# Reading substitutions in a minibinder against MobB

The target is molybdopterin-guanine dinucleotide biosynthesis protein B (MobB) from a Planctomycetaceae bacterium.

Target sequence: MNDDTKIMVKQIHIVGRKNSGKTTLITEVVSHLTDLGYRVGTIKHTHHRHGIDTTGKDSYRHREAGAAVVGILSATTSGVFQPVKRHDRSTGNYGRILPMFSEYDLVLVEGDLAADAPKLEVWRAANNTGLLAAKDPSIIAVVTDDPLELAAPLLSRSDVAGLAQFLLRLATGDACKRRADSTVEIQIENVR

Starting binder: PPEDDIYRVVITITYDGVEYVFTFLLRPGKYTVTFIFRNKDDPDGAYDIITVTFDTETKDVVVN

The two are predicted to dock like this:
């Protein structure tokens, strides 16, 4: 193994305002890809501080007593609960968990708008909220079926198969070449 | 202060004869933006990717 090379997990971030339907979209895409035989990992980024395991379980009691790490192993499932450093709030602690996903076809991350990674924004006009993609170039596409004034890359929310295929191809890099007949023009203006 | 400046960046991409316009409001800095277009002529669902790197203050631009 090349010890100078970091293993880069093919992570794609799903972001959006509260109630935009991020979780529902992720579950639909995961179900679709899993039915096709792909291995999909997910990470939920949350700011909530409540415990993930249930009160009264032995693992919860170990953690409350101050265990530095708590592991759970059963015949079918394993899990590890590891405290994170309070000082590293903005970037998360992906370095601790991403190596666990190295053999997966893609990893979907919910909710980490601050991450330095490609993002898809799930957007609903009914939320009456601004478009994050208008101010964040790391958001590479917007998933919606609602009318949207920008000519941003738009993906149909209802076309789950198309979305799943797009995400899988993005993670694999199969469509990473530029067409020779495309042109790009850019205007940059200080408006304040 | 200059760090409070806001730049309006408009990127116009002509892809497969169609014009797409993307608008961003950005603080001063260097940015890389990736655009992904579905190639309708590819039955395997291949995508074409265009990457634009620019600096709001120097106005240097690289397109890949």

Every structure and binding outcome here is computed, and none has been measured.

## 1. R8K and F22K

R8K with F22K may make the binder more potent than the starting design. Binder K8 keeps the backbone hydrogen bond to target E189 and the packing on V191, but loses arginine's salt bridge. F22 only grazed target A151, and K22 has no steady partner. The pose shifts, and neither substitution clearly explains the gain. This mutant becomes the working design.

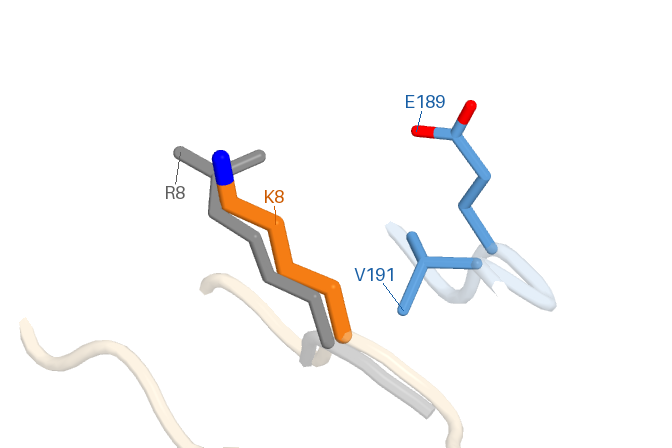
R8K beside target E189 and V191, with the old side chain gray, the new one orange and target residues blue. In every panel, a dashed line is a polar contact in that particular model; the text follows the consensus of the predictions, so the two can differ.

## 2. D44L

Modelled with the target, the D44L mutant seems no different as a binder. Either side chain in this loop just brushes target Q165, so leucine probably has little to bury itself against. The working design stays.

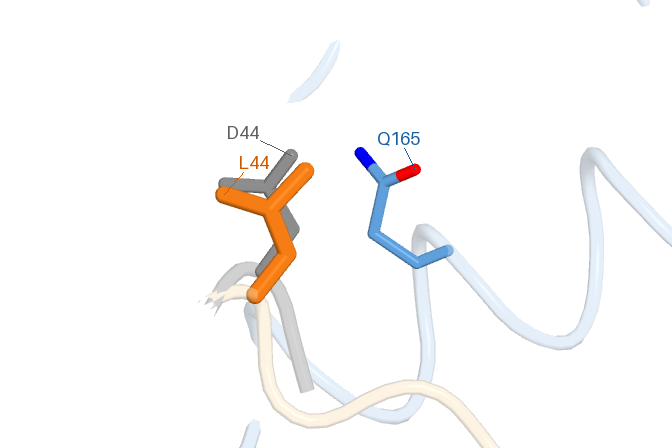
D44L near target Q165.

## 3. V9Y and K22E

Once V9Y and K22E are introduced, the predicted interaction weakens sharply, and the mutant is dropped. It cannot be placed reliably on the target. Binder V9 packed on target I186 and I188, while K22 had no lasting contact, so crowding by tyrosine is the likelier cause, though unproven.

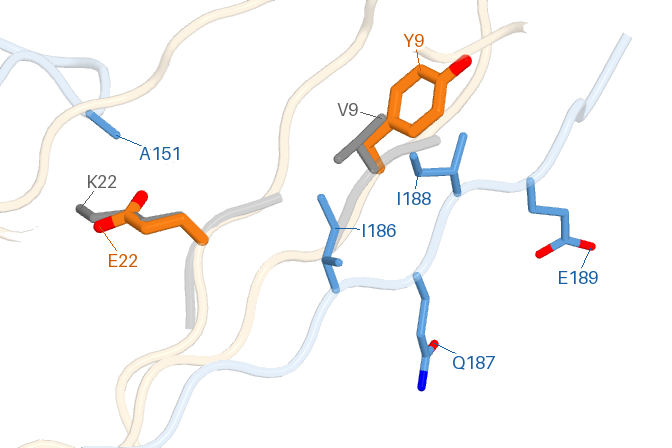
V9Y and K22E, overlaid on the earlier pose, with target A151 and I186 through E189.

## 4. D4E and F54E

Between the working design and the D4E/F54E mutant, the working design is by far the better predicted binder. No convincing complex emerges. Binder D4 hardly reached target R192, but F54 lay against I186 and I188. Putting a charge on that greasy patch is the more plausible problem.

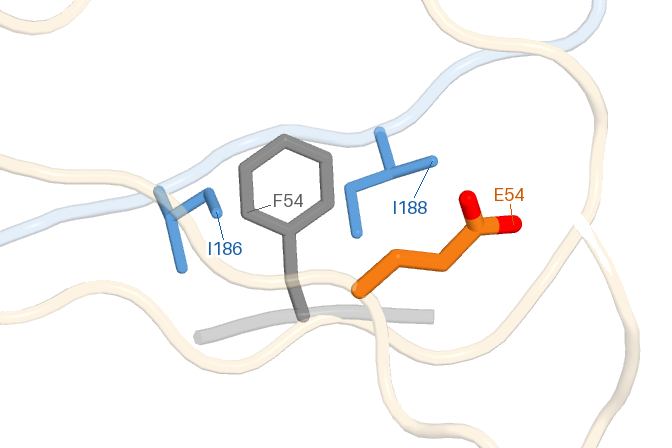
F54E, overlaid on the earlier pose, with target I186 and I188.

## 5. D4G and I6L

From what the model says, D4G with I6L likely diminishes binding, so neither is kept. Binder position 4 stays marginal. L6 retains the backbone hydrogen bond to target V191 but loses isoleucine's packing on V191 and R192, and neighbouring D5 lets go of its hydrogen bond to N190. Leucine's shape or glycine's flexibility could be loosening this end.

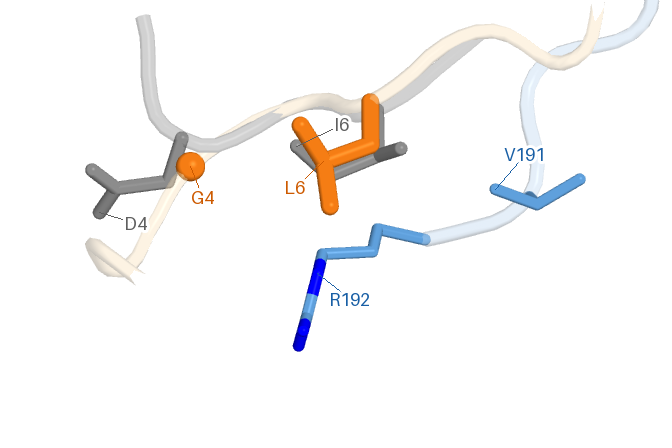
D4G and I6L beside target V191 and R192.

## 6. V9T and I11H

With V9T and I11H, interaction is predicted to be strongly disfavoured, and the pair is discarded. The binding geometry becomes uncertain. Both original residues sit in the binder's first strand and packed on target I186, which presumably suits polar replacements poorly.

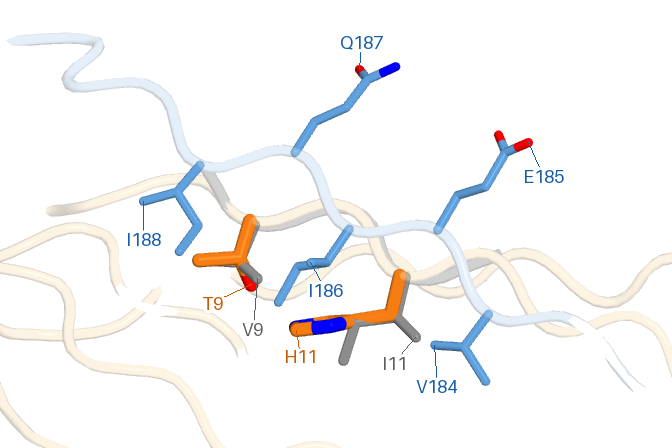
V9T and I11H, overlaid on the earlier pose, with target V184 through I188.

## 7. K8R and D42A

K8R with D42A may leave the binder about as potent as the working design, which stands. Binder R8 regains the salt bridge to target E189, while A42 gives up aspartate's bridge to target R169. The effects could cancel, or both could be small.

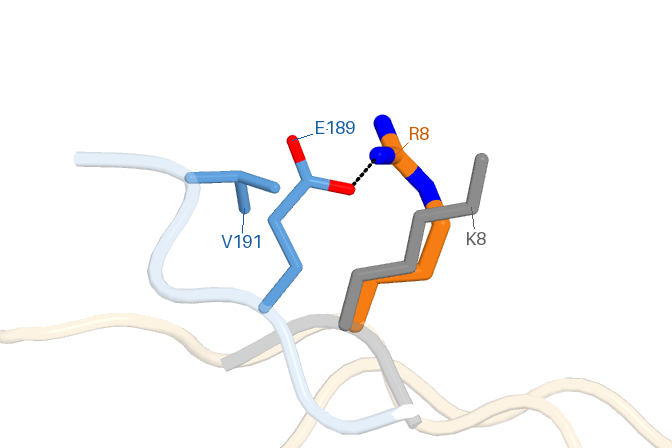
K8R beside target E189 and V191.

## 8. V9S

The modelled V9S mutant appears to be a weaker binder and is set aside. It has no dependable pose, and this time position 9 alone is responsible. Small, polar serine probably cannot cover target I186 and I188 as valine does. A need for a compact hydrophobe would also fit the tyrosine and threonine mutants.

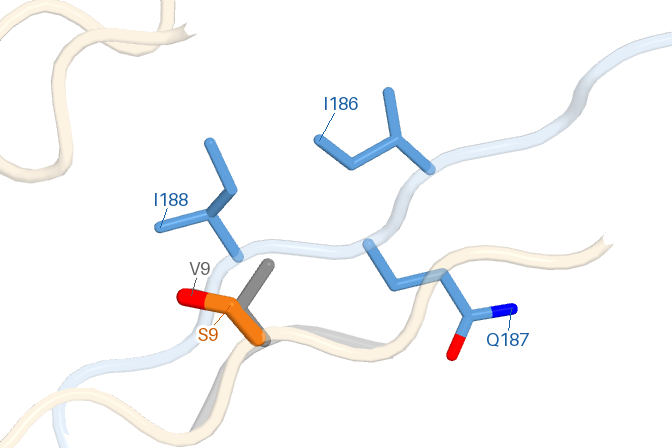
V9S, overlaid on the earlier pose, with target I186, Q187 and I188.

## 9. D5L

Once D5L is in, the computed interaction weakens, so aspartate stays. Binder D5 hydrogen-bonded to target N190 and packed against it, whereas leucine only skims N190 and R192. This spot seems to reward a polar partner.

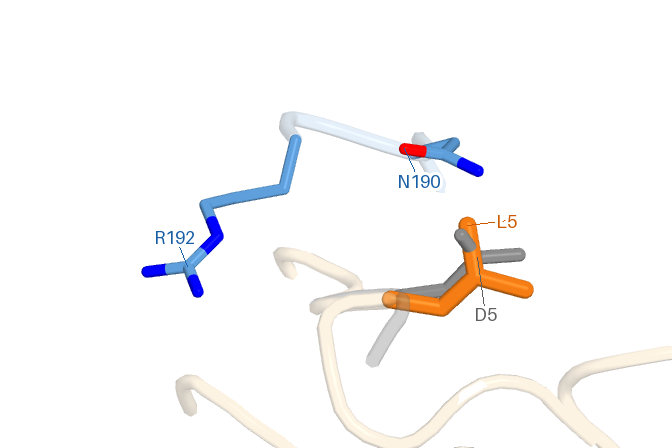
D5L near target N190 and R192.

## 10. V52A

Comparing V52A with the working design, the model prefers the working design. Valine only lightly touched target V184 and I186, and alanine just reaches I186. However, the pose shifts and binder V9 loses its packing on I186, suggesting that V52 supports the residues around it.

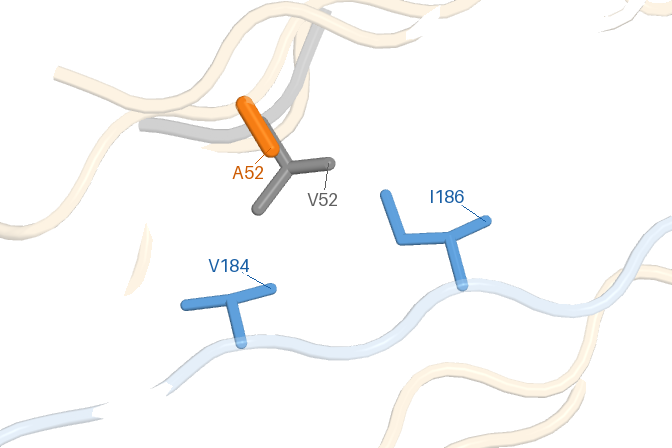
V52A near target V184 and I186.

## 11. Y7M and D41I

According to the model, Y7M with D41I likely has little effect on binding, and neither is adopted. Binder M7 rests on target N190 as tyrosine did, so the ring looks dispensable. Position 41 loses only a glancing contact with target R179.

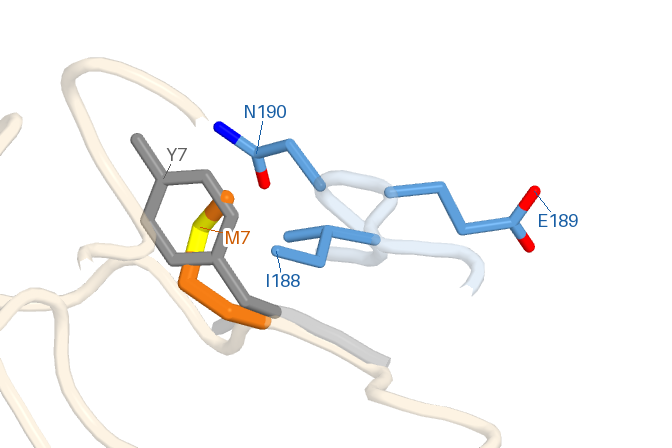
Y7M beside target I188, E189 and N190.

## 12. R38M and I49P

Under R38M and I49P, binding is expected to be disfavoured, and the working design remains. Binder M38 trades a salt bridge with target D159 for packing on F166. P49 loses isoleucine's hold on target F166 and A175, and proline lacks the backbone NH that a strand normally uses. Either change could be responsible.

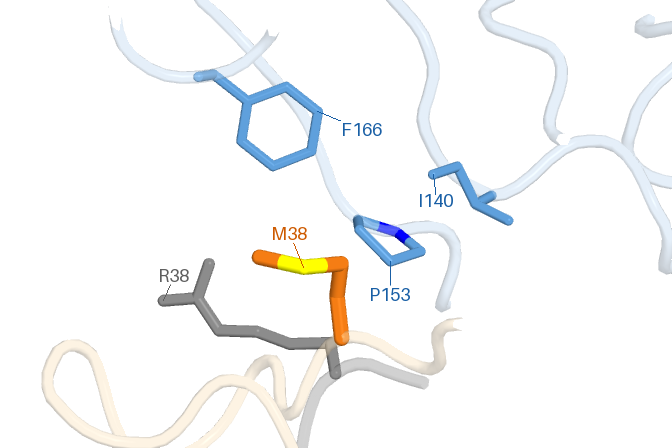
R38M with target I140, P153 and F166.

## 13. K22F and I36P

K22F with I36P may render the binder more potent than the working design. In a shifted pose, the restored binder F22 packs on target I140 and P153. P36 keeps isoleucine's contacts with target P153 and L155 and adds A141 and F166, while binder Y20 settles onto A151 through P153. Fuller coverage of this hydrophobic surface probably helps, though the credit cannot be divided. Both substitutions are carried forward.

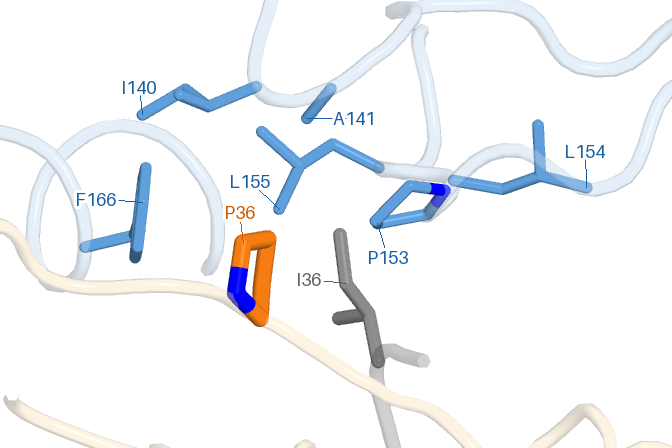
I36P among target I140, A141, P153, L155 and F166.

## 14. I11Y and I49W

In the model, the I11Y/I49W mutant looks like a much weaker binder and is not kept. No trustworthy pose is found. Binder I11 packed on target I186, and I49 on F166 and C176. Either larger ring could overcrowd its site.

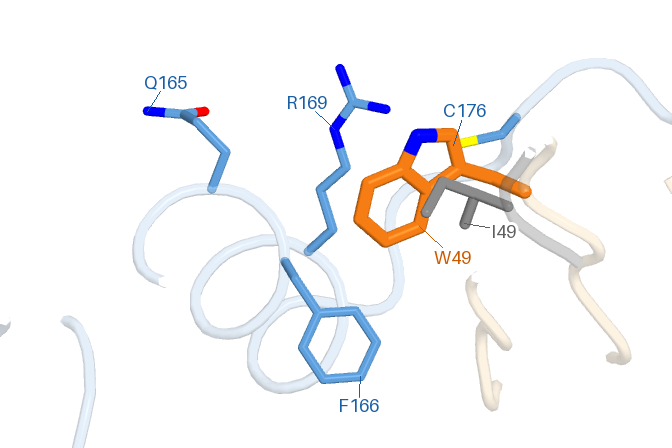
I49W with target Q165, F166, R169 and C176.

## 15. F24Y

Once F24Y is introduced, predicted binding falls steeply, so phenylalanine stays. Binder F24 packed on target P118, S138 and I140, but tyrosine holds only P118. Binder T23 also loses its backbone hydrogen bond to target P137. The added hydroxyl apparently does not fit this snug, largely nonpolar site.

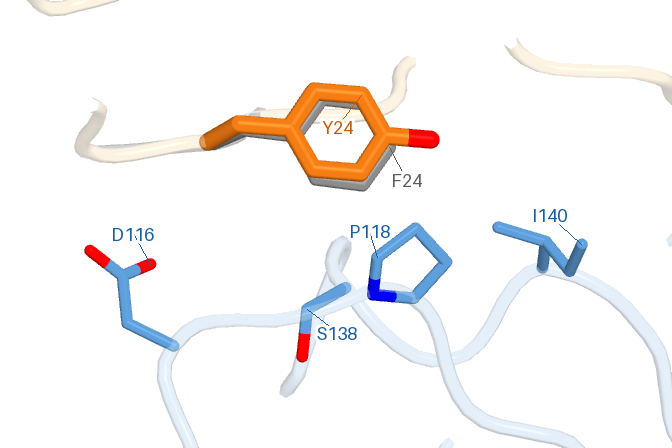
F24Y with target D116, P118, S138 and I140.

## 16. I49Y

Of the working design and the I49Y mutant, the mutant is the far better predicted binder. Tyrosine keeps isoleucine's packing on target F166 and C176 and extends to R169. A flat ring with a polar tip plausibly suits a site bordered by phenylalanine and arginine. The earlier tryptophan came with I11Y, so it says little about bulk here. Y49 joins the working design.

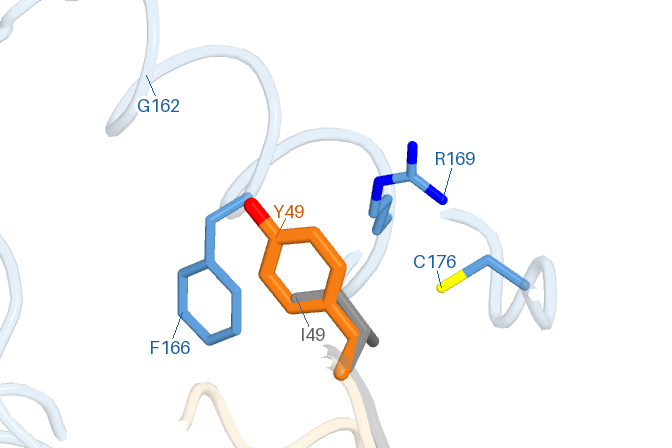
I49Y with target G162, F166, R169 and C176.

## 17. V9T and I13W

The model indicates that V9T with I13W likely cuts binding severely, and the mutant is dropped. Its placement is unresolved. Threonine again brings a hydroxyl to target I186 and I188, and tryptophan may be too large where binder I13 met target V184. Their effects cannot be separated.

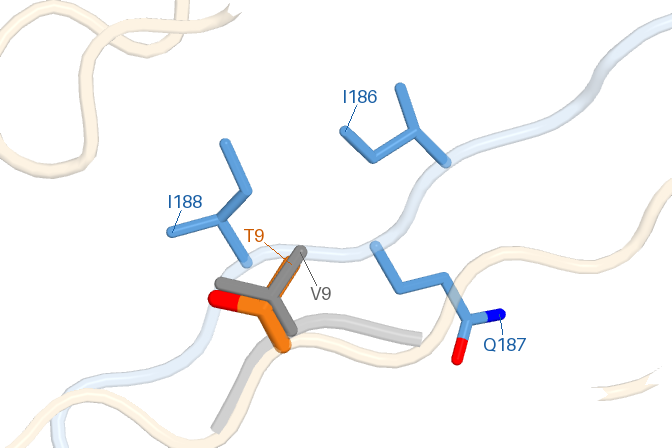
V9T, overlaid on the earlier pose, with target I186, Q187 and I188.

## 18. R27Q

Under R27Q, the interaction is predicted to be essentially unaffected, and the working design is retained. Arginine in this binder loop only grazes target T91, and glutamine grazes S90 and T91, so little seems to be at stake.

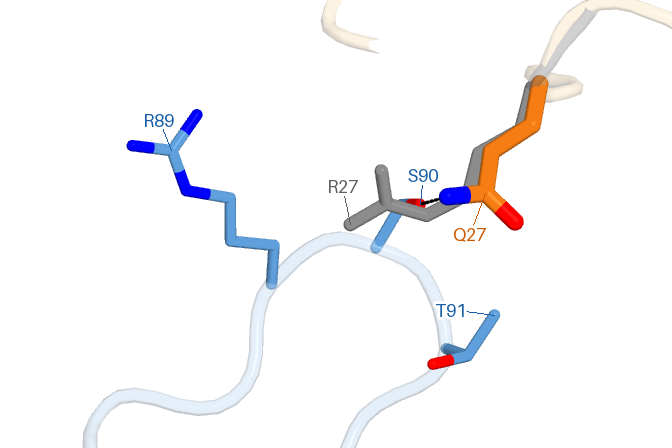
R27Q near target R89, S90 and T91.

## What the target wants

The best design overall is mutant 16, which carries R8K, I36P and I49Y and is predicted to bind far better than the starting binder.

Final binder: PPEDDIYKVVITITYDGVEYVFTFLLRPGKYTVTFPFRNKDDPDGAYDYITVTFDTETKDVVVN

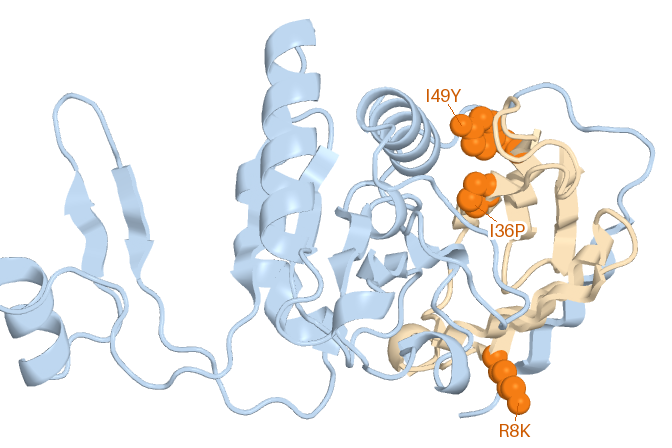
The final complex, with the target pale blue, the binder pale orange and side chains that differ from the start as orange spheres.

The predictions favor a binder whose residues 6 to 14 pair backbone to backbone with target T183 through V191. Beside that pairing, target V184, I186 and I188 are best covered by hydrophobes: compact V9, I11 and I13, along with F54 and the supporting V52. Near the end of the strand, binder D5 supplies a polar partner for target N190.

They also favor covering the nonpolar surface around target P118, I140, P153 and L155 with binder Y20, F22, F24 and P36. The clearest single gain comes from tyrosine at binder position 49, against target F166, R169 and C176.

The changes to avoid are polar or oversized residues facing the target's paired strand, a hydroxyl on F24, and trimming V52. Binder loop positions 27 and 44 appear tolerant, and a salt bridge from position 8 seems optional.